Target, a Cof family hydrolase from Fusobacterium animalis: MKYKLVVCDMDGTLLTSSHKISEYTANIIKQIENNGVKFIIATGRPYLDARYYRDSLKLKSFLITSNGARAHNEENKPIVIENIQKDLVKKLLSYNVGTDIHRNIYLDDKWIIEYEIEGLVEFHKESGYRFNIDNLNKYENEEAAKVFFLGKDKDIENLEKT

Starting binder: MIRLERVRQVRLLGRPHLRLDARLEIAGRRYSVLAIQAASPGWELVRRRRVEVGDSVIFILEFRNARGEVRFQFVTAQ

The two are predicted to dock like this:
């Protein structure tokens, strides 16, 4: 028997503008799986955030998170771990950005930031996933799932030149 | 609220990575976002498609390896 596979994104596709899965969408996913088609969520969201939604649908499926840097099987065991190696993490965190650029690091199950930005928690409010405020230099010798920078256009353009 | 603008495969310190560029609006403030994540060694990005679905932007990345095998990766904003 051949399996057909559907891979679906979360934000803007699976989730409403209020970051919830509609009853209509949930019923369609159920029908897809009842017809022997595998339904898998693939998202840029971190694992614990995305897991909240998969569990709310009562799906027993693989979960692809962090834009493919992580995957977990039906038993929530990690089967894909792609990390930025620590030499690059250290280099990325070594840039002197001052207060004009907000630095973020995603580890396995932690999101670390240096200070709170108004409204930042709203992205993950429904799932309860939250950042941790800490000194990022403590993590410069660790592998990371993602490192990202927020700032004004010019400041980000200057950063990429280095 | 967040809109993915560009996804590129880049090499940093000899290893492949994905670079994501996005726009973010929080509490009336607009930000540019630059994100780095690892990419799988041995897979070359050969095609990139930008697809808009409602208010979301999804990039569909097509990779090929030396054996000619094909792999797709979906990339979206957080």

The structures and binding effects reported here, however plausible, were all computed and never measured.

## Mutant 1: R29Y

Binder R29, in strand 3, had no lasting contact with the target. When introduced into this binder, R29Y had no appreciable effect on predicted binding and was not kept. Tyrosine found no partner either, which probably explained the indifference, although binder V33 lost its contact with target F148.

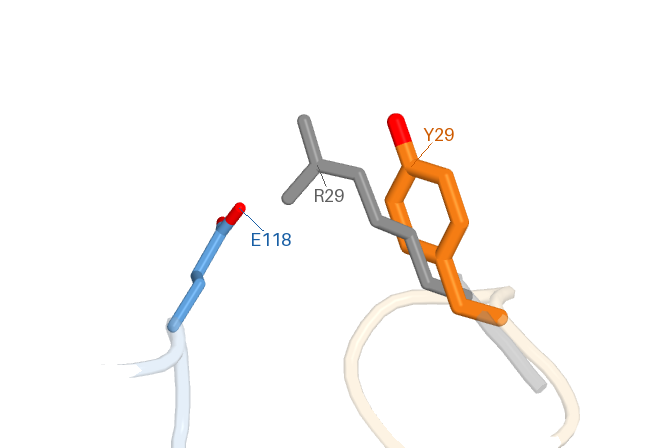
Binder R29Y near target E118, with the old side chain gray, the new one orange and target residues blue. In every panel, a dashed line is a polar contact in that particular model; the description keeps to bonds found in a majority of the models.

## Mutant 2: R29K

The same unengaged binder arginine became lysine. As I saw it, R29K was a non-event for predicted binding, and the starting design stayed. Lysine preserved the charge and likewise stayed clear of the target. Elsewhere, binder Q78 lost a hydrogen bond to target Y106.

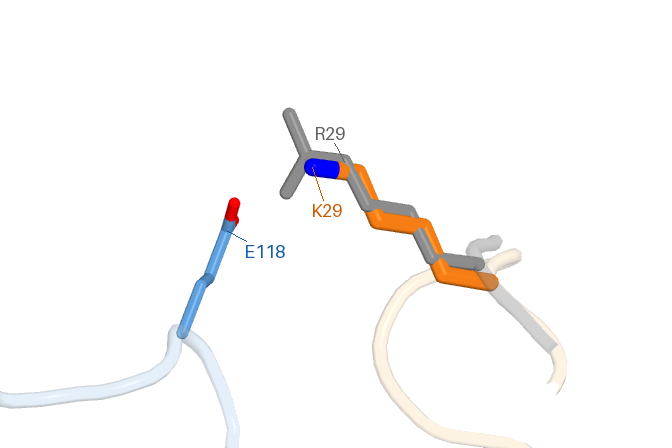
Binder R29K shown with target E118.

## Mutant 3: T76S

In the binder's terminal loop, T76 rested against target D9 and hydrogen-bonded to it, with a backbone hydrogen bond to target N67. Predicted affinity was flagged as up for T76S, which became the best design so far. Serine kept only the N67 bond, and binder Q78 let go of target Y106. Dropping threonine's methyl group may have eased crowding, but the contacts alone did not explain the gain.

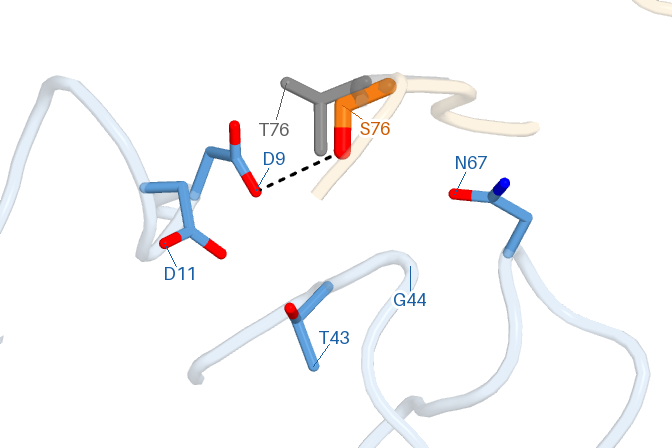
Binder T76S among target D9, D11, T43, G44 and N67.

## Mutant 4: L12F

Binder L12, in strand 1, lay against the target helix residue L88. Introducing L12F left predicted binding about level with the best design so far, and leucine stayed. The larger ring reached target D87, L88 and K91, but binder L13 lost D87 and L88. One hydrophobic side chain seemed to have taken over its neighbor's surface.

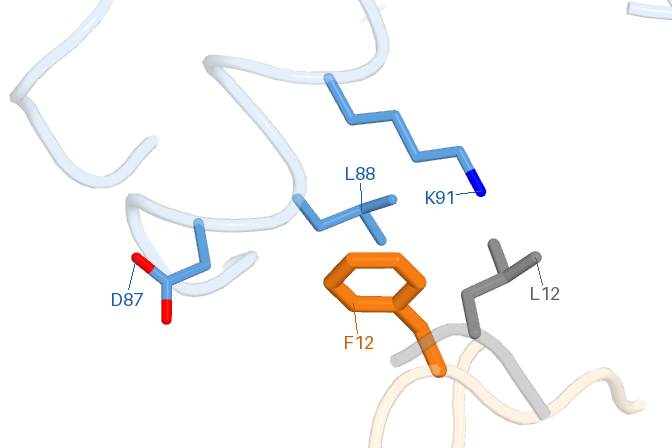
Binder L12F beside target D87, L88 and K91.

## Mutant 5: F74R

Binder F74, in strand 6, only grazed target N67. I read F74R as a gain for predicted binding, and it was carried forward. Arginine formed a salt bridge with target D9, lay against A42 and T43, and hydrogen-bonded to N67 and the T43 backbone. A long, positive side chain probably suited this acidic, polar site better than a phenyl ring, which could offer neither charge nor conventional hydrogen bonds.

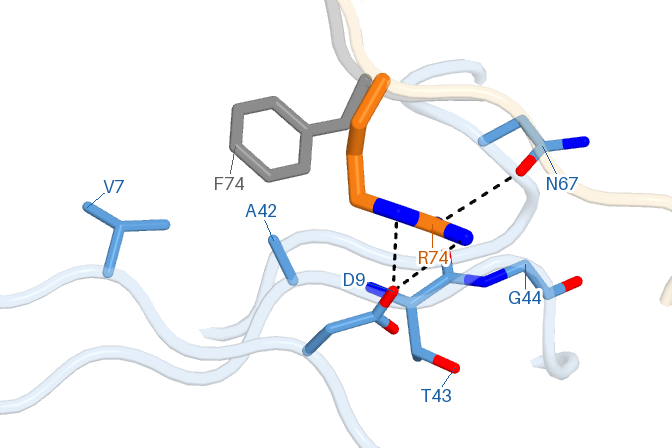
Binder F74R among target D9, A42, T43 and N67.

## Mutant 6: A27K, S40N, A77D

Three binder loop residues changed: A27 had touched target E118, S40 had hydrogen-bonded to target E82, and A77 had brushed target K146. Predicted affinity was marked down, and the set was dropped. K27 touched target E118 and G119 without a salt bridge, N40 lost the E82 bond, and D77 had no stable partner. The lost bond was a possible cause, but no substitution was tested alone.

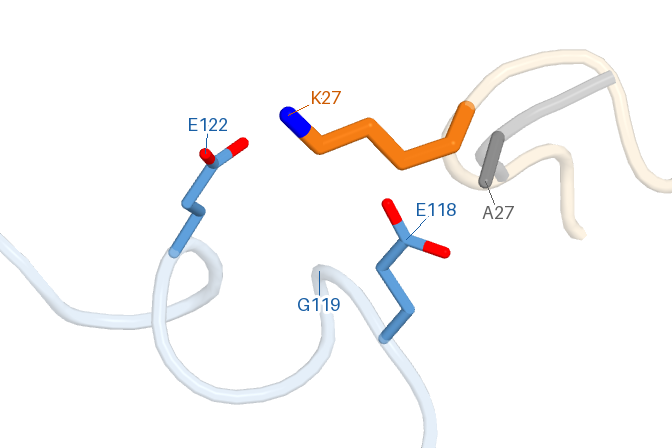
Binder A27K near target E118, G119 and E122.

## Mutant 7: R23M, Q37M, A38I

Binder R23, in strand 2, formed a salt bridge with target D153. In strand 3, Q37 hydrogen-bonded to target N67 and A38 touched target N83. Introduced together, the substitutions made little difference to modelled binding and were not kept. M23 lost the bridge, but binder R30 picked it up. M37 leaned on target N67, and I38 on E82 and N83, while binder S40 lost its E82 bond. Added packing may have offset the lost hydrogen bonds.

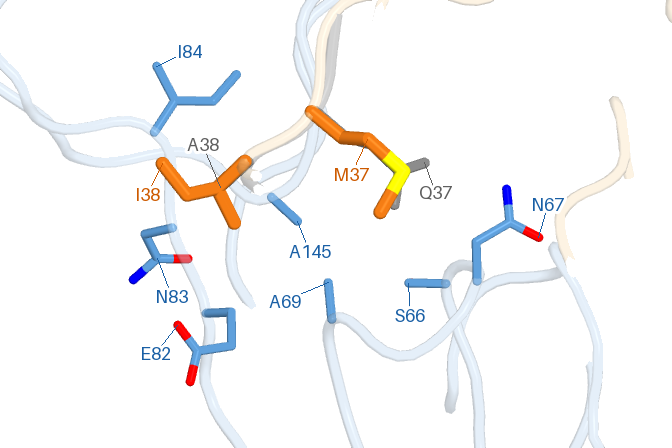
Binder Q37M and A38I with target S66, N67, E82 and N83.

## Mutant 8: R74K

Binder R74 paired with target D9 and hydrogen-bonded to T43 and N67. To my eye, R74K was neutral for predicted binding, so arginine stayed. Lysine kept the D9 salt bridge and bonded to the backbone of target A42 instead. This suggested that a positive charge reaching D9 mattered more than arginine's particular hydrogen bonds.

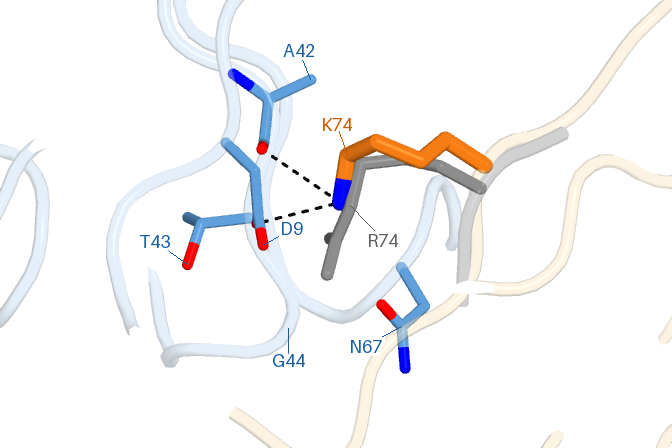
Binder R74K among target D9, A42, T43 and N67.

## Mutant 9: Y31A, A35I, Q78N

In binder strand 3, Y31 covered target L150 and G151, and A35 met target K146 and F148. The terminal Q78 skimmed target D11, G44, R45, F123 and H124. Predicted affinity was logged as flat, and the set was left behind. A31 retained only L150, while I35 kept alanine's partners. N78 touched D11 and F123 and made backbone hydrogen bonds with G44 and R45. A better-seated tail may have compensated for the missing ring.

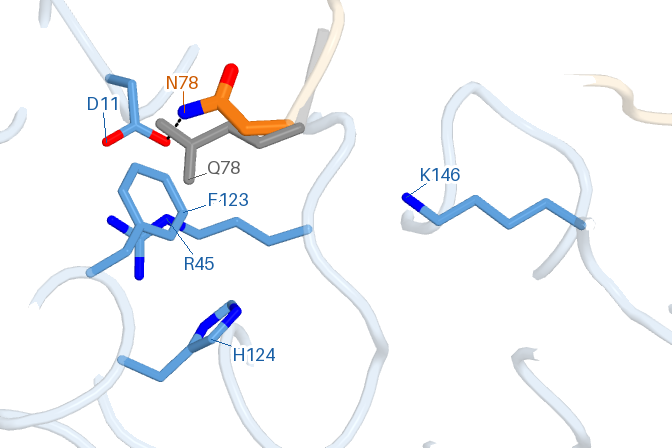
Binder Q78N near target D11, R45, F123 and H124.

## Mutant 10: L20M

Binder L20, in strand 2, scarcely reached target N67. Placed in this binder, L20M had no clear effect on computed binding and was not retained. Methionine made the same marginal contact, so exchanging these similar hydrophobic residues probably offered the target nothing new.

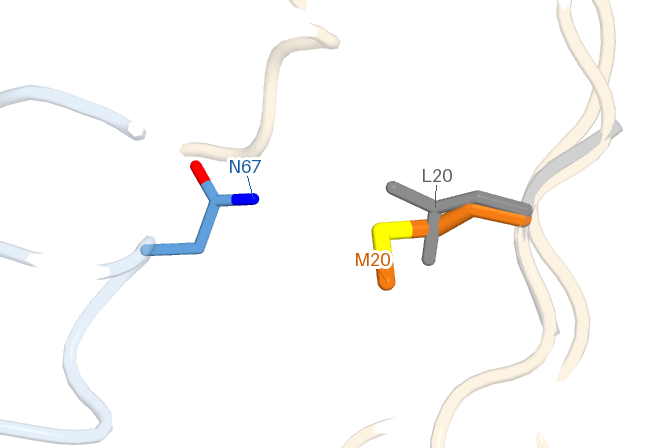
Binder L20M beside target N67.

## Mutant 11: D21H, I26T, Y31F

In binder strand 2, D21 sat near the similarly charged target E160, and I26 touched target I117. Binder Y31 lay on target L150 and G151. In my reading, the trio was a gain for predicted binding, and it became the best design so far.

H21 touched and hydrogen-bonded to E160, T26 bonded to the backbone of target G119, and F31 added I117 to the ring's contacts. Binder R6 also gained a salt bridge with E160, and binder L34 reached target L159 and E160. Relief of charge repulsion and better hydrophobic packing were both plausible reasons, but the credit could not be divided.

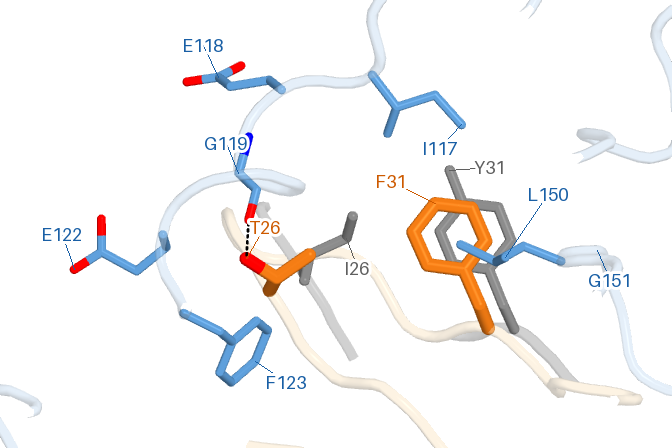
Binder I26T and Y31F with target I117, G119, L150 and G151.

## Mutant 12: H21V

Binder H21 hydrogen-bonded to target E160. For H21V, the predicted affinity flag read flat, and histidine stayed. Valine hardly reached E160, while binder R19 gained a bond to that residue's backbone and binder R30 paired with target D153. Histidine's own hydrogen bond therefore looked dispensable.

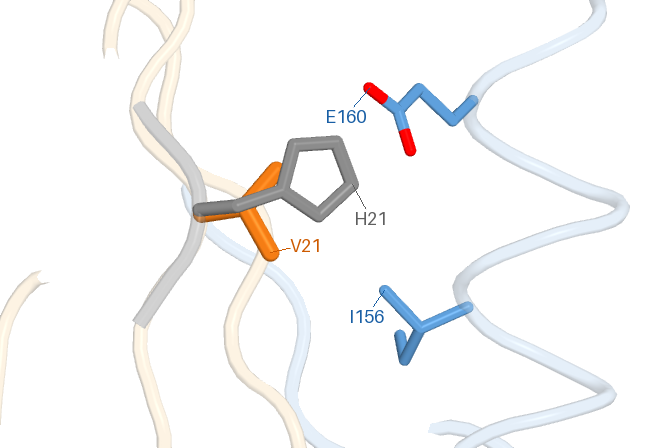
Binder H21V near target I156 and E160.

## Mutant 13: R19L, Q37T, S76T

Binder R19, in strand 2, formed a salt bridge with target E160. Binder Q37 hydrogen-bonded to target N67 and the S66 backbone, and binder S76 had a backbone bond to N67. When introduced together, these substitutions severely impaired predicted binding and were discarded.

L19 lost contact with the target, and T37 traded its hydrogen bonds for contact with target K146. T76 kept the N67 bond and again pressed on target D9. The lost polar contacts and the reversal of the favorable T76S could all have contributed.

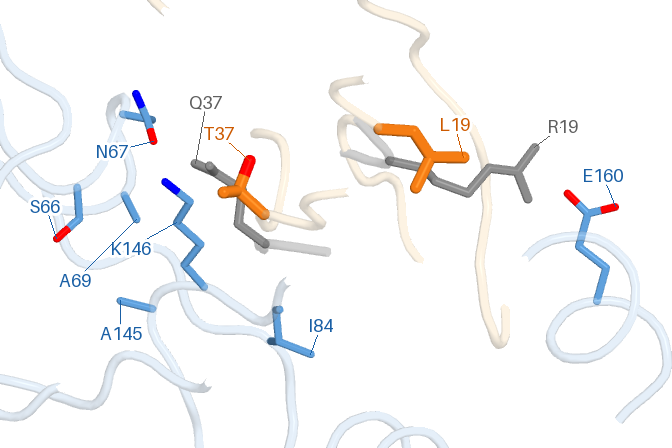
Binder Q37T and R19L with target S66, N67, K146 and E160.

## Mutant 14: R29K

In the best design so far, binder R29 just brushed target I117. I judged R29K a non-event for predicted binding, and it was not adopted. Lysine made no persistent contact, consistent with the earlier signs that this position contributed little to the interface.

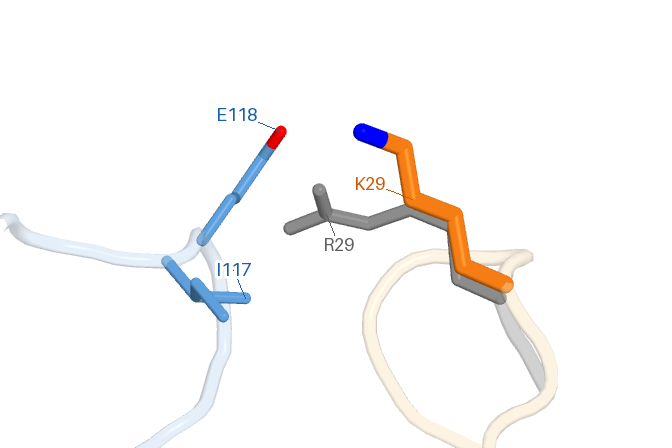
Binder R29K near target I117 and E118.

## Mutant 15: V53Y

Binder V53, in strand 4, rested on target loop residues G12 and T13. Computed affinity registered as flat for V53Y, so valine remained. Tyrosine touched only G12, suggesting that this loop offered no useful extra surface for a large ring.

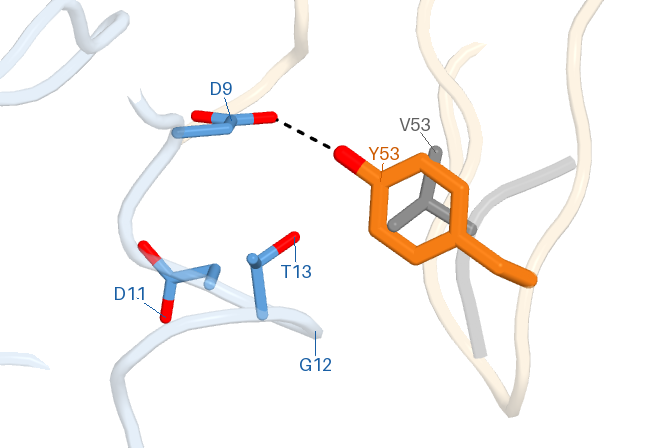
Binder V53Y beside target D9, D11, G12 and T13.

## Mutant 16: R19A, H21S, Q78D

Binder R19 and H21 held target E160 through a salt bridge and a hydrogen bond, respectively. Binder Q78 touched target D11 and R45 and shared a backbone bond with G44. Once introduced, the combination greatly weakened predicted binding and was rejected.

A19 lost E160, although S21 kept a hydrogen bond and binder R8 formed a replacement bridge. D78 paired with target R45 but lost the G44 bond and brought negative charge close to D11. Both large predicted losses involved removing R19, which implicated it without isolating it. Repulsion at the tail may also have mattered.

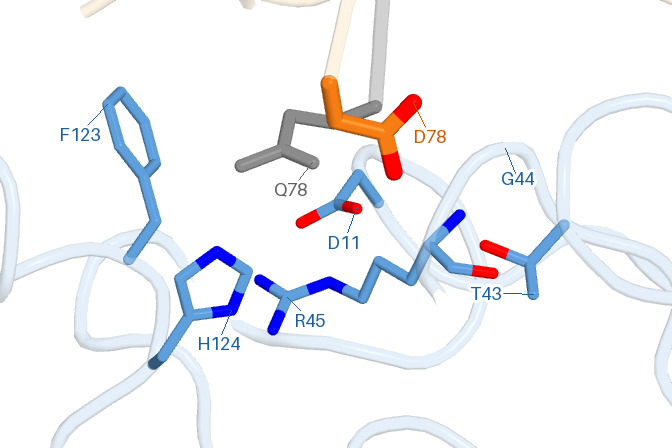
Binder Q78D among target D11, G44, R45 and F123.

## Mutant 17: H21W

Binder H21, hydrogen-bonded to target E160, became tryptophan. The way I saw it, H21W left predicted binding essentially unchanged, and histidine was retained. The bulky ring made only glancing contact with E160. As with valine, the position appeared tolerant of an uncharged replacement.

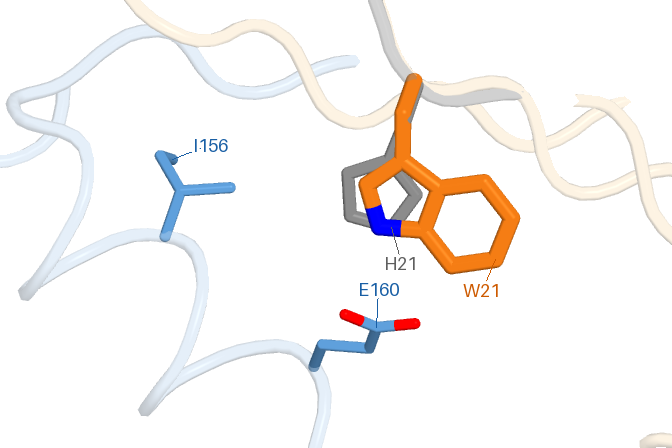
Binder H21W near target I156 and E160.

## The final design

The overall best was mutant 11, carrying D21H, I26T, Y31F, F74R and T76S. Its predicted binding was far better than that of the start, and its interface was modelled with confidence.

Final sequence: MIRLERVRQVRLLGRPHLRLHARLETAGRRFSVLAIQAASPGWELVRRRRVEVGDSVIFILEFRNARGEVRFQRVSAQ

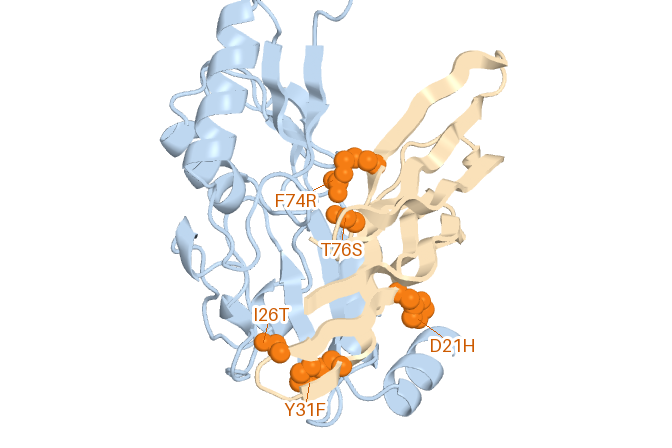
The final complex, with the target pale blue, the binder pale orange and side chains that differ from the start as orange spheres.

## What the predictions favored

The modelled interface centered on binder strand 3, where S32, L34 and I36 paired backbone to backbone with target G151, F149 and V147. Hydrophobic side chains accompanied this pairing: binder L24 and F31 on target L150, V33 and A35 on target F148, and L12 and L13 on target L88. Extra bulk at binder positions 12 and 53 brought no predicted benefit, nor did changes at 20 and 29.

Around that core, the predictions favored matching the target's acidic residues. Binder position 74 suited arginine or lysine reaching target D9, with serine preferred to threonine at 76. Near target E160, the favored designs had arginine at binder position 19 and a non-acidic residue at 21, where histidine, valine and tryptophan fared alike. Hydrogen-bonding side chains at binder positions 26, 37 and 40 also featured, although these were tested only in combinations, and methionine at 37 was tolerated in one.

On the evidence of combined substitutions, the predictions argued against removing binder R19, shortening Q37 to threonine, or placing acidic side chains beside target E160 or D11.